# Fitting a minibinder to a GNAT acetyltransferase

The binder covers a surface formed mainly by the helices and loops near the target's N-terminus, together with a cluster of acidic side chains and a lysine-bearing loop from later in the chain. The target is an acetyltransferase (GNAT) family protein from Viridibacillus, and the 93-residue minibinder meets it with helix 2, helix 3 and the loop before helix 2.

Target sequence: MNWFGKLNEYFPVEEMKSRQHIELLLKDKIDIYKKVEDEKYVLIYVDHTDFIFVDYLYVSLTARGEGLGGKILEHLKGNGKPILLEVESLAQAEDDTEKRLRFYKRHHFNLATQICYCRHHVKTGEPLKMDIHYWAPTGVAEEEILGQMKWVYENIHAYKDEFLYGAKYEPTDNVLFMTKK

Starting binder: MSEKAREAERLARILRKVARIVAEHGDTIFDEYIEMAINVAVNLLKLARSGDEEDEELRDERLDMIRRRVRRLIRLFARNPKVAEAIRRVARE

Computed backbone of the complex, before any changes:
Amino acid sequence: MNWFGKLNEYFPVEEMKSRQHIELLLKDKIDIYKKVEDEKYVLIYVDHTDFIFVDYLYVSLTARGEGLGGKILEHLKGNGKPILLEVESLAQAEDDTEKRLRFYKRHHFNLATQICYCRHHVKTGEPLKMDIHYWAPTGVAEEEILGQMKWVYENIHAYKDEFLYGAKYEPTDNVLFMTKK
Amino acid sequence: MSEKAREAERLARILRKVARIVAEHGDTIFDEYIEMAINVAVNLLKLARSGDEEDEELRDERLDMIRRRVRRLIRLFARNPKVAEAIRRVARE
């Protein structure tokens, strides 16, 4: 089975970019949007100058017993810059979300508690509440994390949205913003 | 064949029929999900029918995960009223 079929098995369809979307990013943003595939895992990520964003990390069930996901995350930390990722909010989550959250916490990722990230699916209008998790080699302000996630939303998630989906994604500031204290 | 495997086979068959109906009626709102549905259905059928040497607990866990993906896809397609009616008809078989 190819890399896309592996991702389809693991990720909810609401979280999946189309194959065409991913392939366009891999082609048009070749310097920063990267895919590594192996028999036991698929990693798709943004290698931006200032941060890493993990778009998809799939590890086969057999390889999870060998700690492969942890080894991949530790390798990414070797780049010495923040690592960001998205997890569907627990209020909307199915069974596997708690396991993913424990895994990221074990690897020293933090929940961004001051950022609201709520979007609607571009075609169905269904609300998608997402939590942002990050790791950084030194302390980092959540305002910086917000700016990095806005860049991801604009340049990766909304990339060629009208061409790919026949509709525009919501404006960035409506989707990603600091919660007021 | 286990009860989980029989249910998985039924769900995969339903998903394939629904994906065909969506593709034949030319509704482009969900075109990107047809490929995902085919991939998931094929994986589910292969796993449900395998008498392979894999750990039975790992196989059952994967079946449960893929069944959840199938149900999500069916709910997504059912947002179209005509597709929802077709799903109900196929489910009564």

All structures and binding effects here are computed, and none is a laboratory measurement. Each step alters the working design, meaning the best variant so far, and is compared with it.

## 1. E32D, N43S and R62Y

What happens when E32D, N43S and R62Y come together? In the starting binder, E32 pairs with target K123 and touches Y165, N43 rests on target M1, and R62 forms a salt bridge with target E9 while touching L61.

The variant is a far poorer predicted binder. It has no reliable placement on the target. Disturbing two salt bridges could explain this, though no single replacement can be blamed.

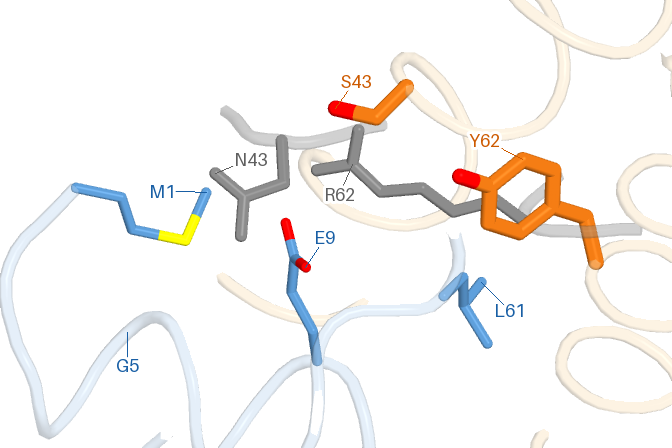
R62Y and N43S near target M1, G5, E9 and L61, with old side chains gray, new ones orange and target residues blue. Throughout, dashed lines are the polar contacts of just the one model drawn; the text goes by what most predictions agree on, which may be fewer bonds.

## 2. N39H

How does N39H fare in helix 2? The asparagine lies against target G5 and hydrogen-bonds to target N8.

This replacement is predicted to be severely damaging, leaving the binding geometry uncertain. A histidine ring may be too bulky to sit so near the target helix and keep the hydrogen bond.

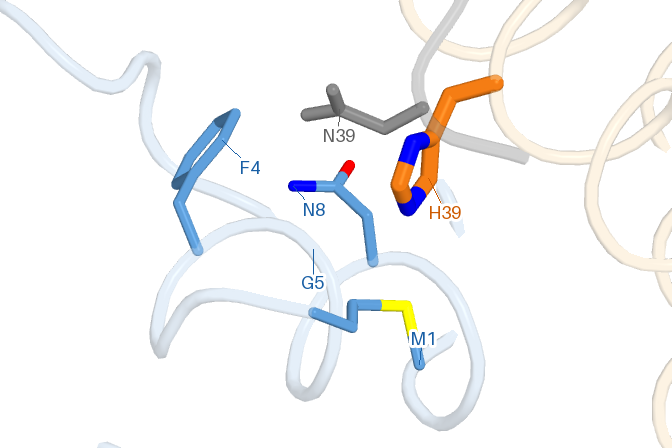
N39H beside target M1, F4, G5 and N8.

## 3. M36S, I66T and L73M

What do M36S, I66T and L73M do jointly? Binder M36 nestles among target F4, N8 and M16, while I66 touches target E9 and L73 touches target V13.

The modelled interaction gets much weaker, and no convincing complex emerges. Small, polar serine and threonine probably give up nonpolar packing, but the three effects cannot be separated.

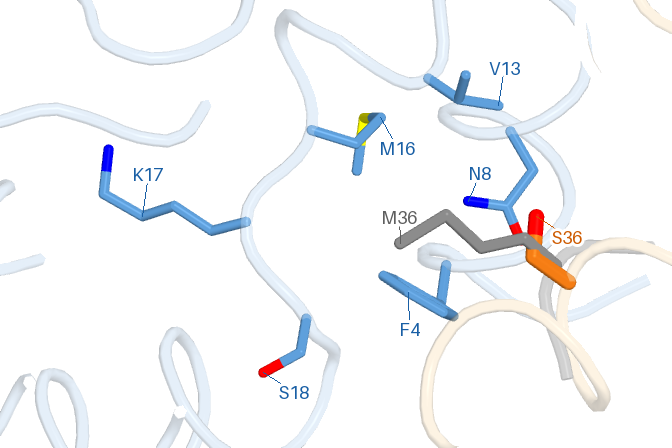
M36S, overlaid on the earlier design's pose, among target F4, N8, M16 and S18.

## 4. R62V

What follows from R62V alone? This helix 3 arginine pairs with target E9 and leans on target L61.

Valine is expected to reduce affinity sharply. The binder no longer docks with any certainty, plausibly because valine, like the tyrosine in step 1, offers the target glutamate no positive charge.

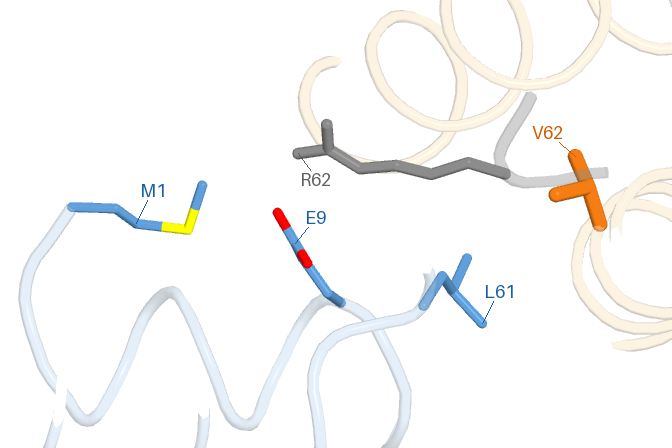
R62V with target M1, E9 and L61.

## 5. E35D

Does side-chain length matter in E35D? The helix 2 glutamate lies along target F4 and forms a salt bridge with target R19.

The shorter acid is computed to be highly unfavorable, and its contacts cannot be assigned. Aspartate keeps the charge but is one methylene shorter, so it may lack the reach to serve both partners.

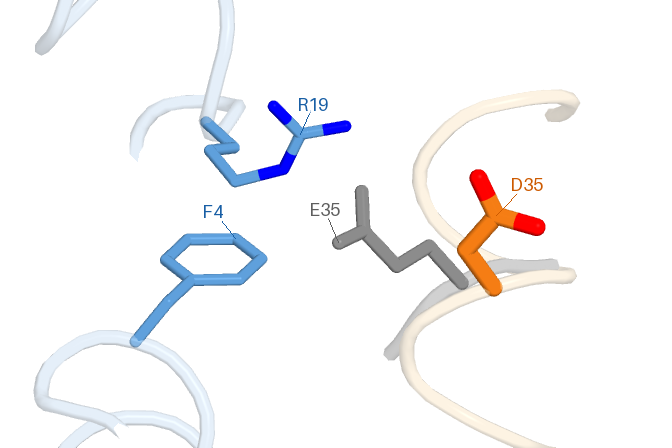
E35D, overlaid on the earlier design's pose, near target F4 and R19.

## 6. E35L

What about E35L at the same site? A nonpolar side chain now replaces the glutamate that touches target F4 and R19.

The result is a much poorer predicted binder, without a dependable bound arrangement. Leucine could suit phenylalanine but cannot form a salt bridge with arginine. Together with step 5, this suggests that the position needs both length and negative charge.

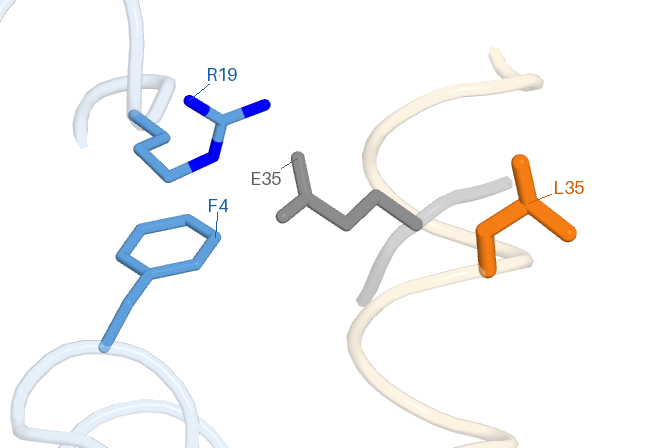
E35L, overlaid on the earlier design's pose, near target F4 and R19.

## 7. L73F

How does the interface respond to L73F? The leucine, in helix 3, rests against target V13.

This replacement is expected to enhance affinity greatly, and it enters the working design. F73 still touches target V13. Elsewhere, binder M36 gains contact with target S18, and binder N39 loses contact with target G5. The broader aromatic ring may cover the nonpolar valine more fully.

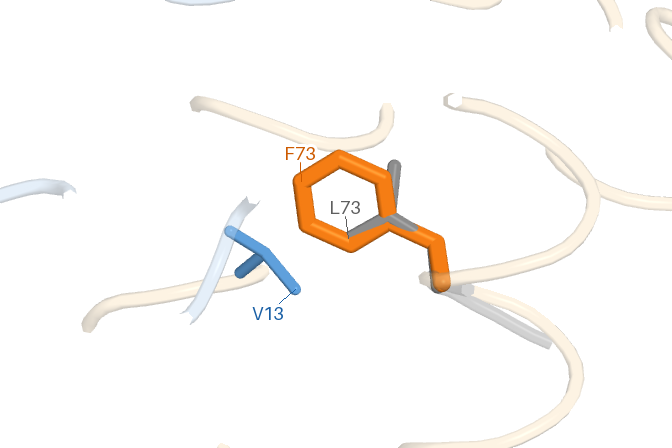
L73F against target V13.

## 8. N43M, R69Y and F73M

What comes of combining N43M, R69Y and F73M? Binder N43 touches target M1, and F73 touches target V13. Binder R69 lies along target residues E9 to P12, hydrogen-bonds to the backbone of E9 and Y10, and pairs with target E94 and D96.

The combination is predicted to be very damaging, with no trustworthy fit. Losing the arginine's polar network or the phenylalanine ring could each contribute, but neither is isolated here.

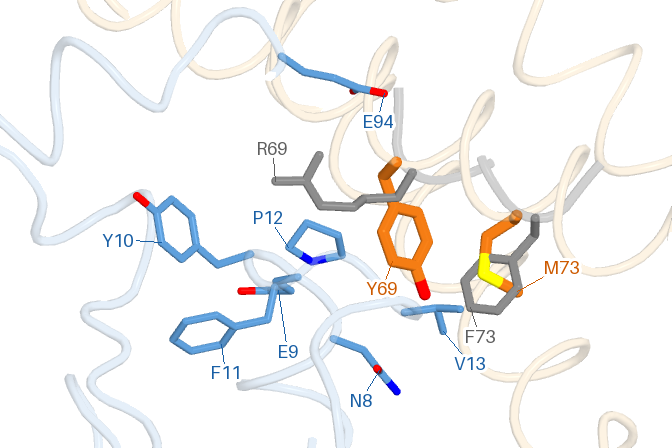
R69Y and F73M with target N8 through V13 and E94.

## 9. I66L

Does moving a methyl branch, as in I66L, make a difference? The helix 3 isoleucine sits against target E9.

The modelled interaction gets weaker, so the working design keeps isoleucine at this step. Leucine touches the same target residue, and the contacts do not explain the decline.

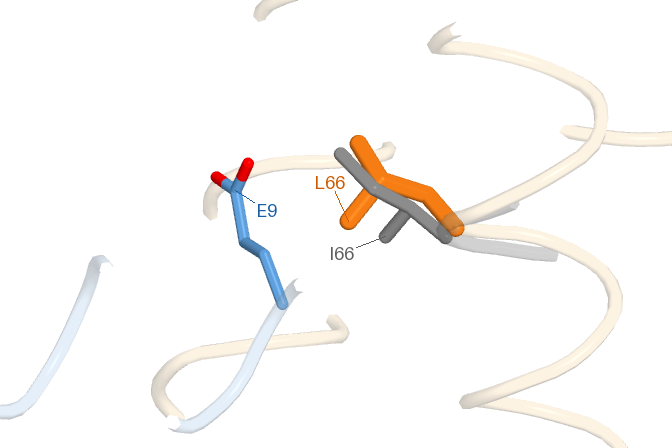
I66L next to target E9.

## 10. M36L

How does M36L play out in helix 2? The methionine currently touches target F4, N8, M16 and S18.

Leucine is computed to be strongly unfavorable, and the complex becomes ill-defined. Both residues are hydrophobic, so shape is the likelier issue. Long, flexible methionine may reach into a space that neither branched leucine nor the serine of step 3 can fill.

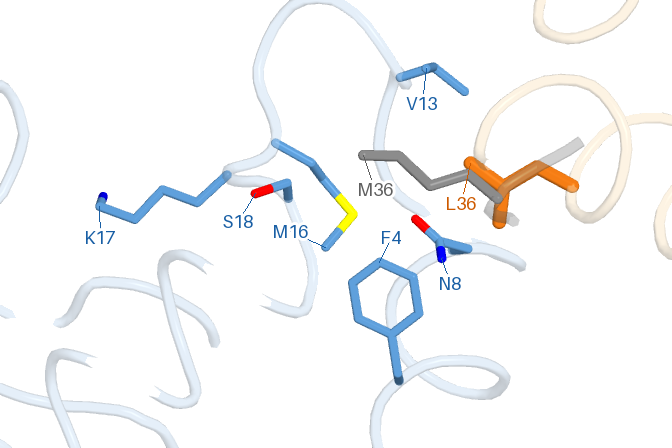
M36L among target F4, N8, M16 and S18.

## 11. L58P

What is the effect of L58P? This leucine in helix 3 contacts target T62.

Proline is expected to reduce affinity substantially, and no binding position can be trusted. It lacks the backbone NH needed for helical hydrogen bonding, so it may distort the helix as well as remove a contact.

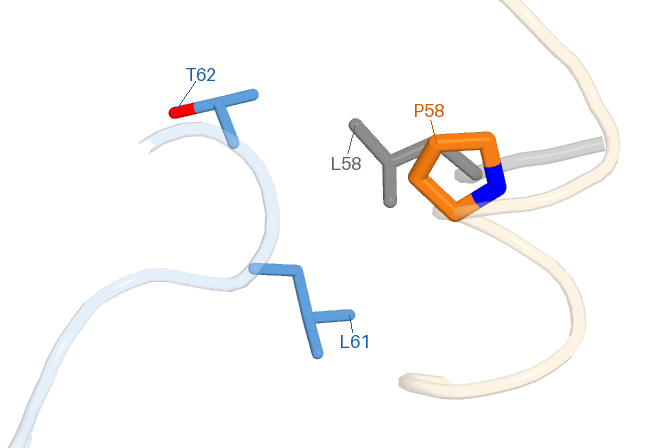
L58P, overlaid on the earlier design's pose, near target L61 and T62.

## 12. H25S, V42A and I66L

What if H25S and V42A accompany I66L? Binder H25, in helix 1, and V42, in helix 2, have no consistent contact with the target, while I66 touches target E9.

The trio is predicted to be advantageous, and all three replacements are carried forward. S25 and A42 remain off the interface, and L66 still meets target E9. Binder I29 gains a backbone hydrogen bond to target K123, N39 settles against target G5 and N8, and R69 loses its packing against target Y10.

Since I66L alone is unfavorable, the benefit presumably depends on one or both of the other replacements, perhaps through a small shift in how the binder's helices sit together.

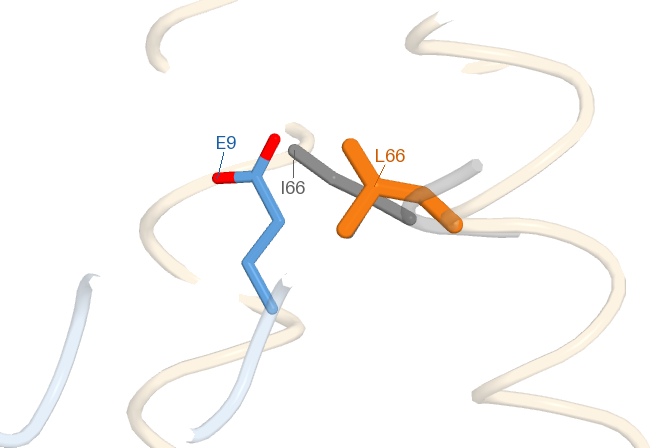
I66L with target E9.

## 13. E61K

What does the charge reversal E61K bring? This helix 3 glutamate forms a salt bridge with target K99.

The variant is a better predicted binder and becomes the working design. The salt bridge is gone and K61 only grazes target L61, while binder F30 gains contact with target T124. The lysine's own contacts do not account for the gain. Added positive charge may suit the generally acidic surface facing helix 3.

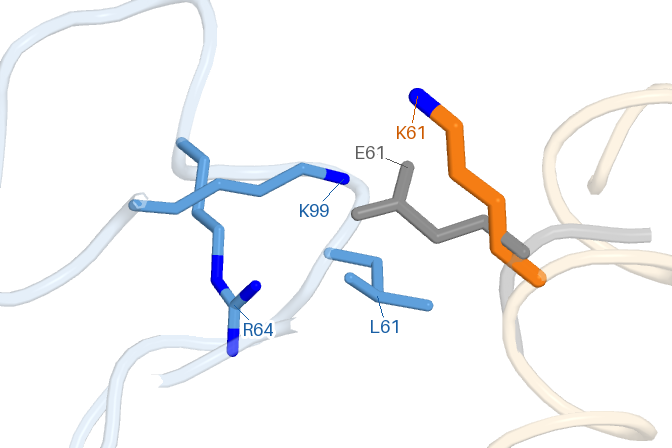
E61K near target L61, R64 and K99.

## 14. F30S

How does the binder's loop take F30S? The phenylalanine lies across target K123 and T124.

The modelled interaction gets far weaker. Serine just brushes target K123. Binder T28 gains a backbone hydrogen bond to that lysine, but I29 loses its own, and E32 loses both its salt bridge to the lysine and its contact with target Y165. The ring therefore seems to help hold its neighbors in place.

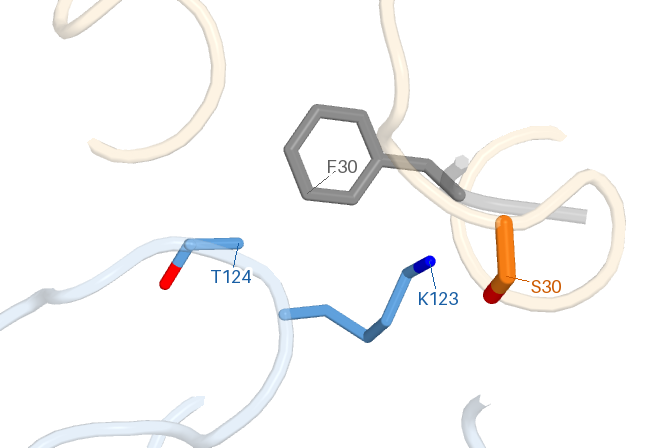
F30S beside target K123 and T124.

## 15. E35A, N39Q and K46E

What results from E35A, N39Q and K46E, all in helix 2? Binder E35 engages target F4 and R19, N39 touches target G5 and hydrogen-bonds to N8, and K46 makes only glancing contact with target M1.

The set is computed to be very unfavorable, with no credible docking. Losing E35 is a plausible cause given steps 5 and 6, and glutamine may be too long for position 39, but their shares are unknown.

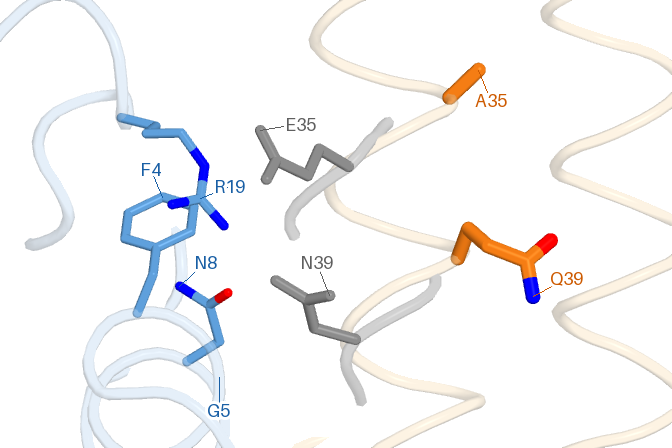
N39Q and E35A, overlaid on the earlier design's pose, with target F4, G5, N8 and R19.

## The resulting design

The best variant overall comes from step 13. It carries H25S, V42A, E61K, I66L and L73F, and it is a far better predicted binder than the start, with a confidently modelled interface.

Final binder: MSEKAREAERLARILRKVARIVAESGDTIFDEYIEMAINVAANLLKLARSGDEEDEELRDKRLDMLRRRVRRFIRLFARNPKVAEAIRRVARE

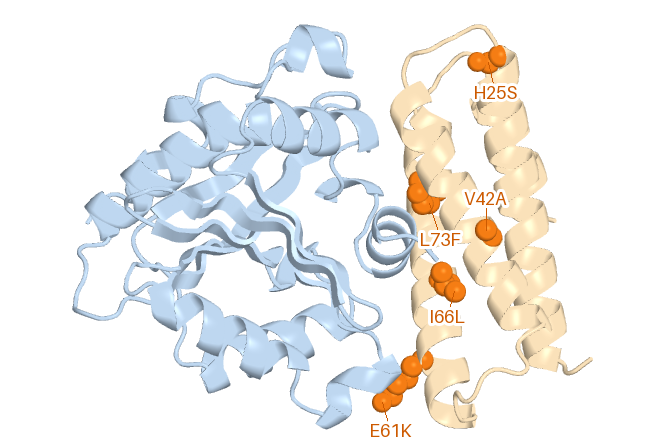
The whole final complex, with the target pale blue, the binder pale orange and side chains that differ from the start as orange spheres.

## What this target wants

On binder helix 2, the predictions favor closely matched side chains: glutamate at 35 for target F4 and R19, flexible methionine at 36 between target F4 and M16, and compact asparagine at 39 for target N8. They also favor phenylalanine at 30, against target K123 and T124, and at 73, against target V13.

On helix 3 they favor positive charge, with arginine at 62 for target E9 and lysine over glutamate at 61. Binder R68, R69, R72 and R75 also pair with target acids, including E14, E94 and D96, although none is tested alone.

The predictions argue against shortening or neutralizing binder E35, removing the charge of R62, and placing leucine at 36, histidine at 39, serine at 30 or proline at 58. Even chemically conservative replacements can cost much of the predicted affinity on this surface.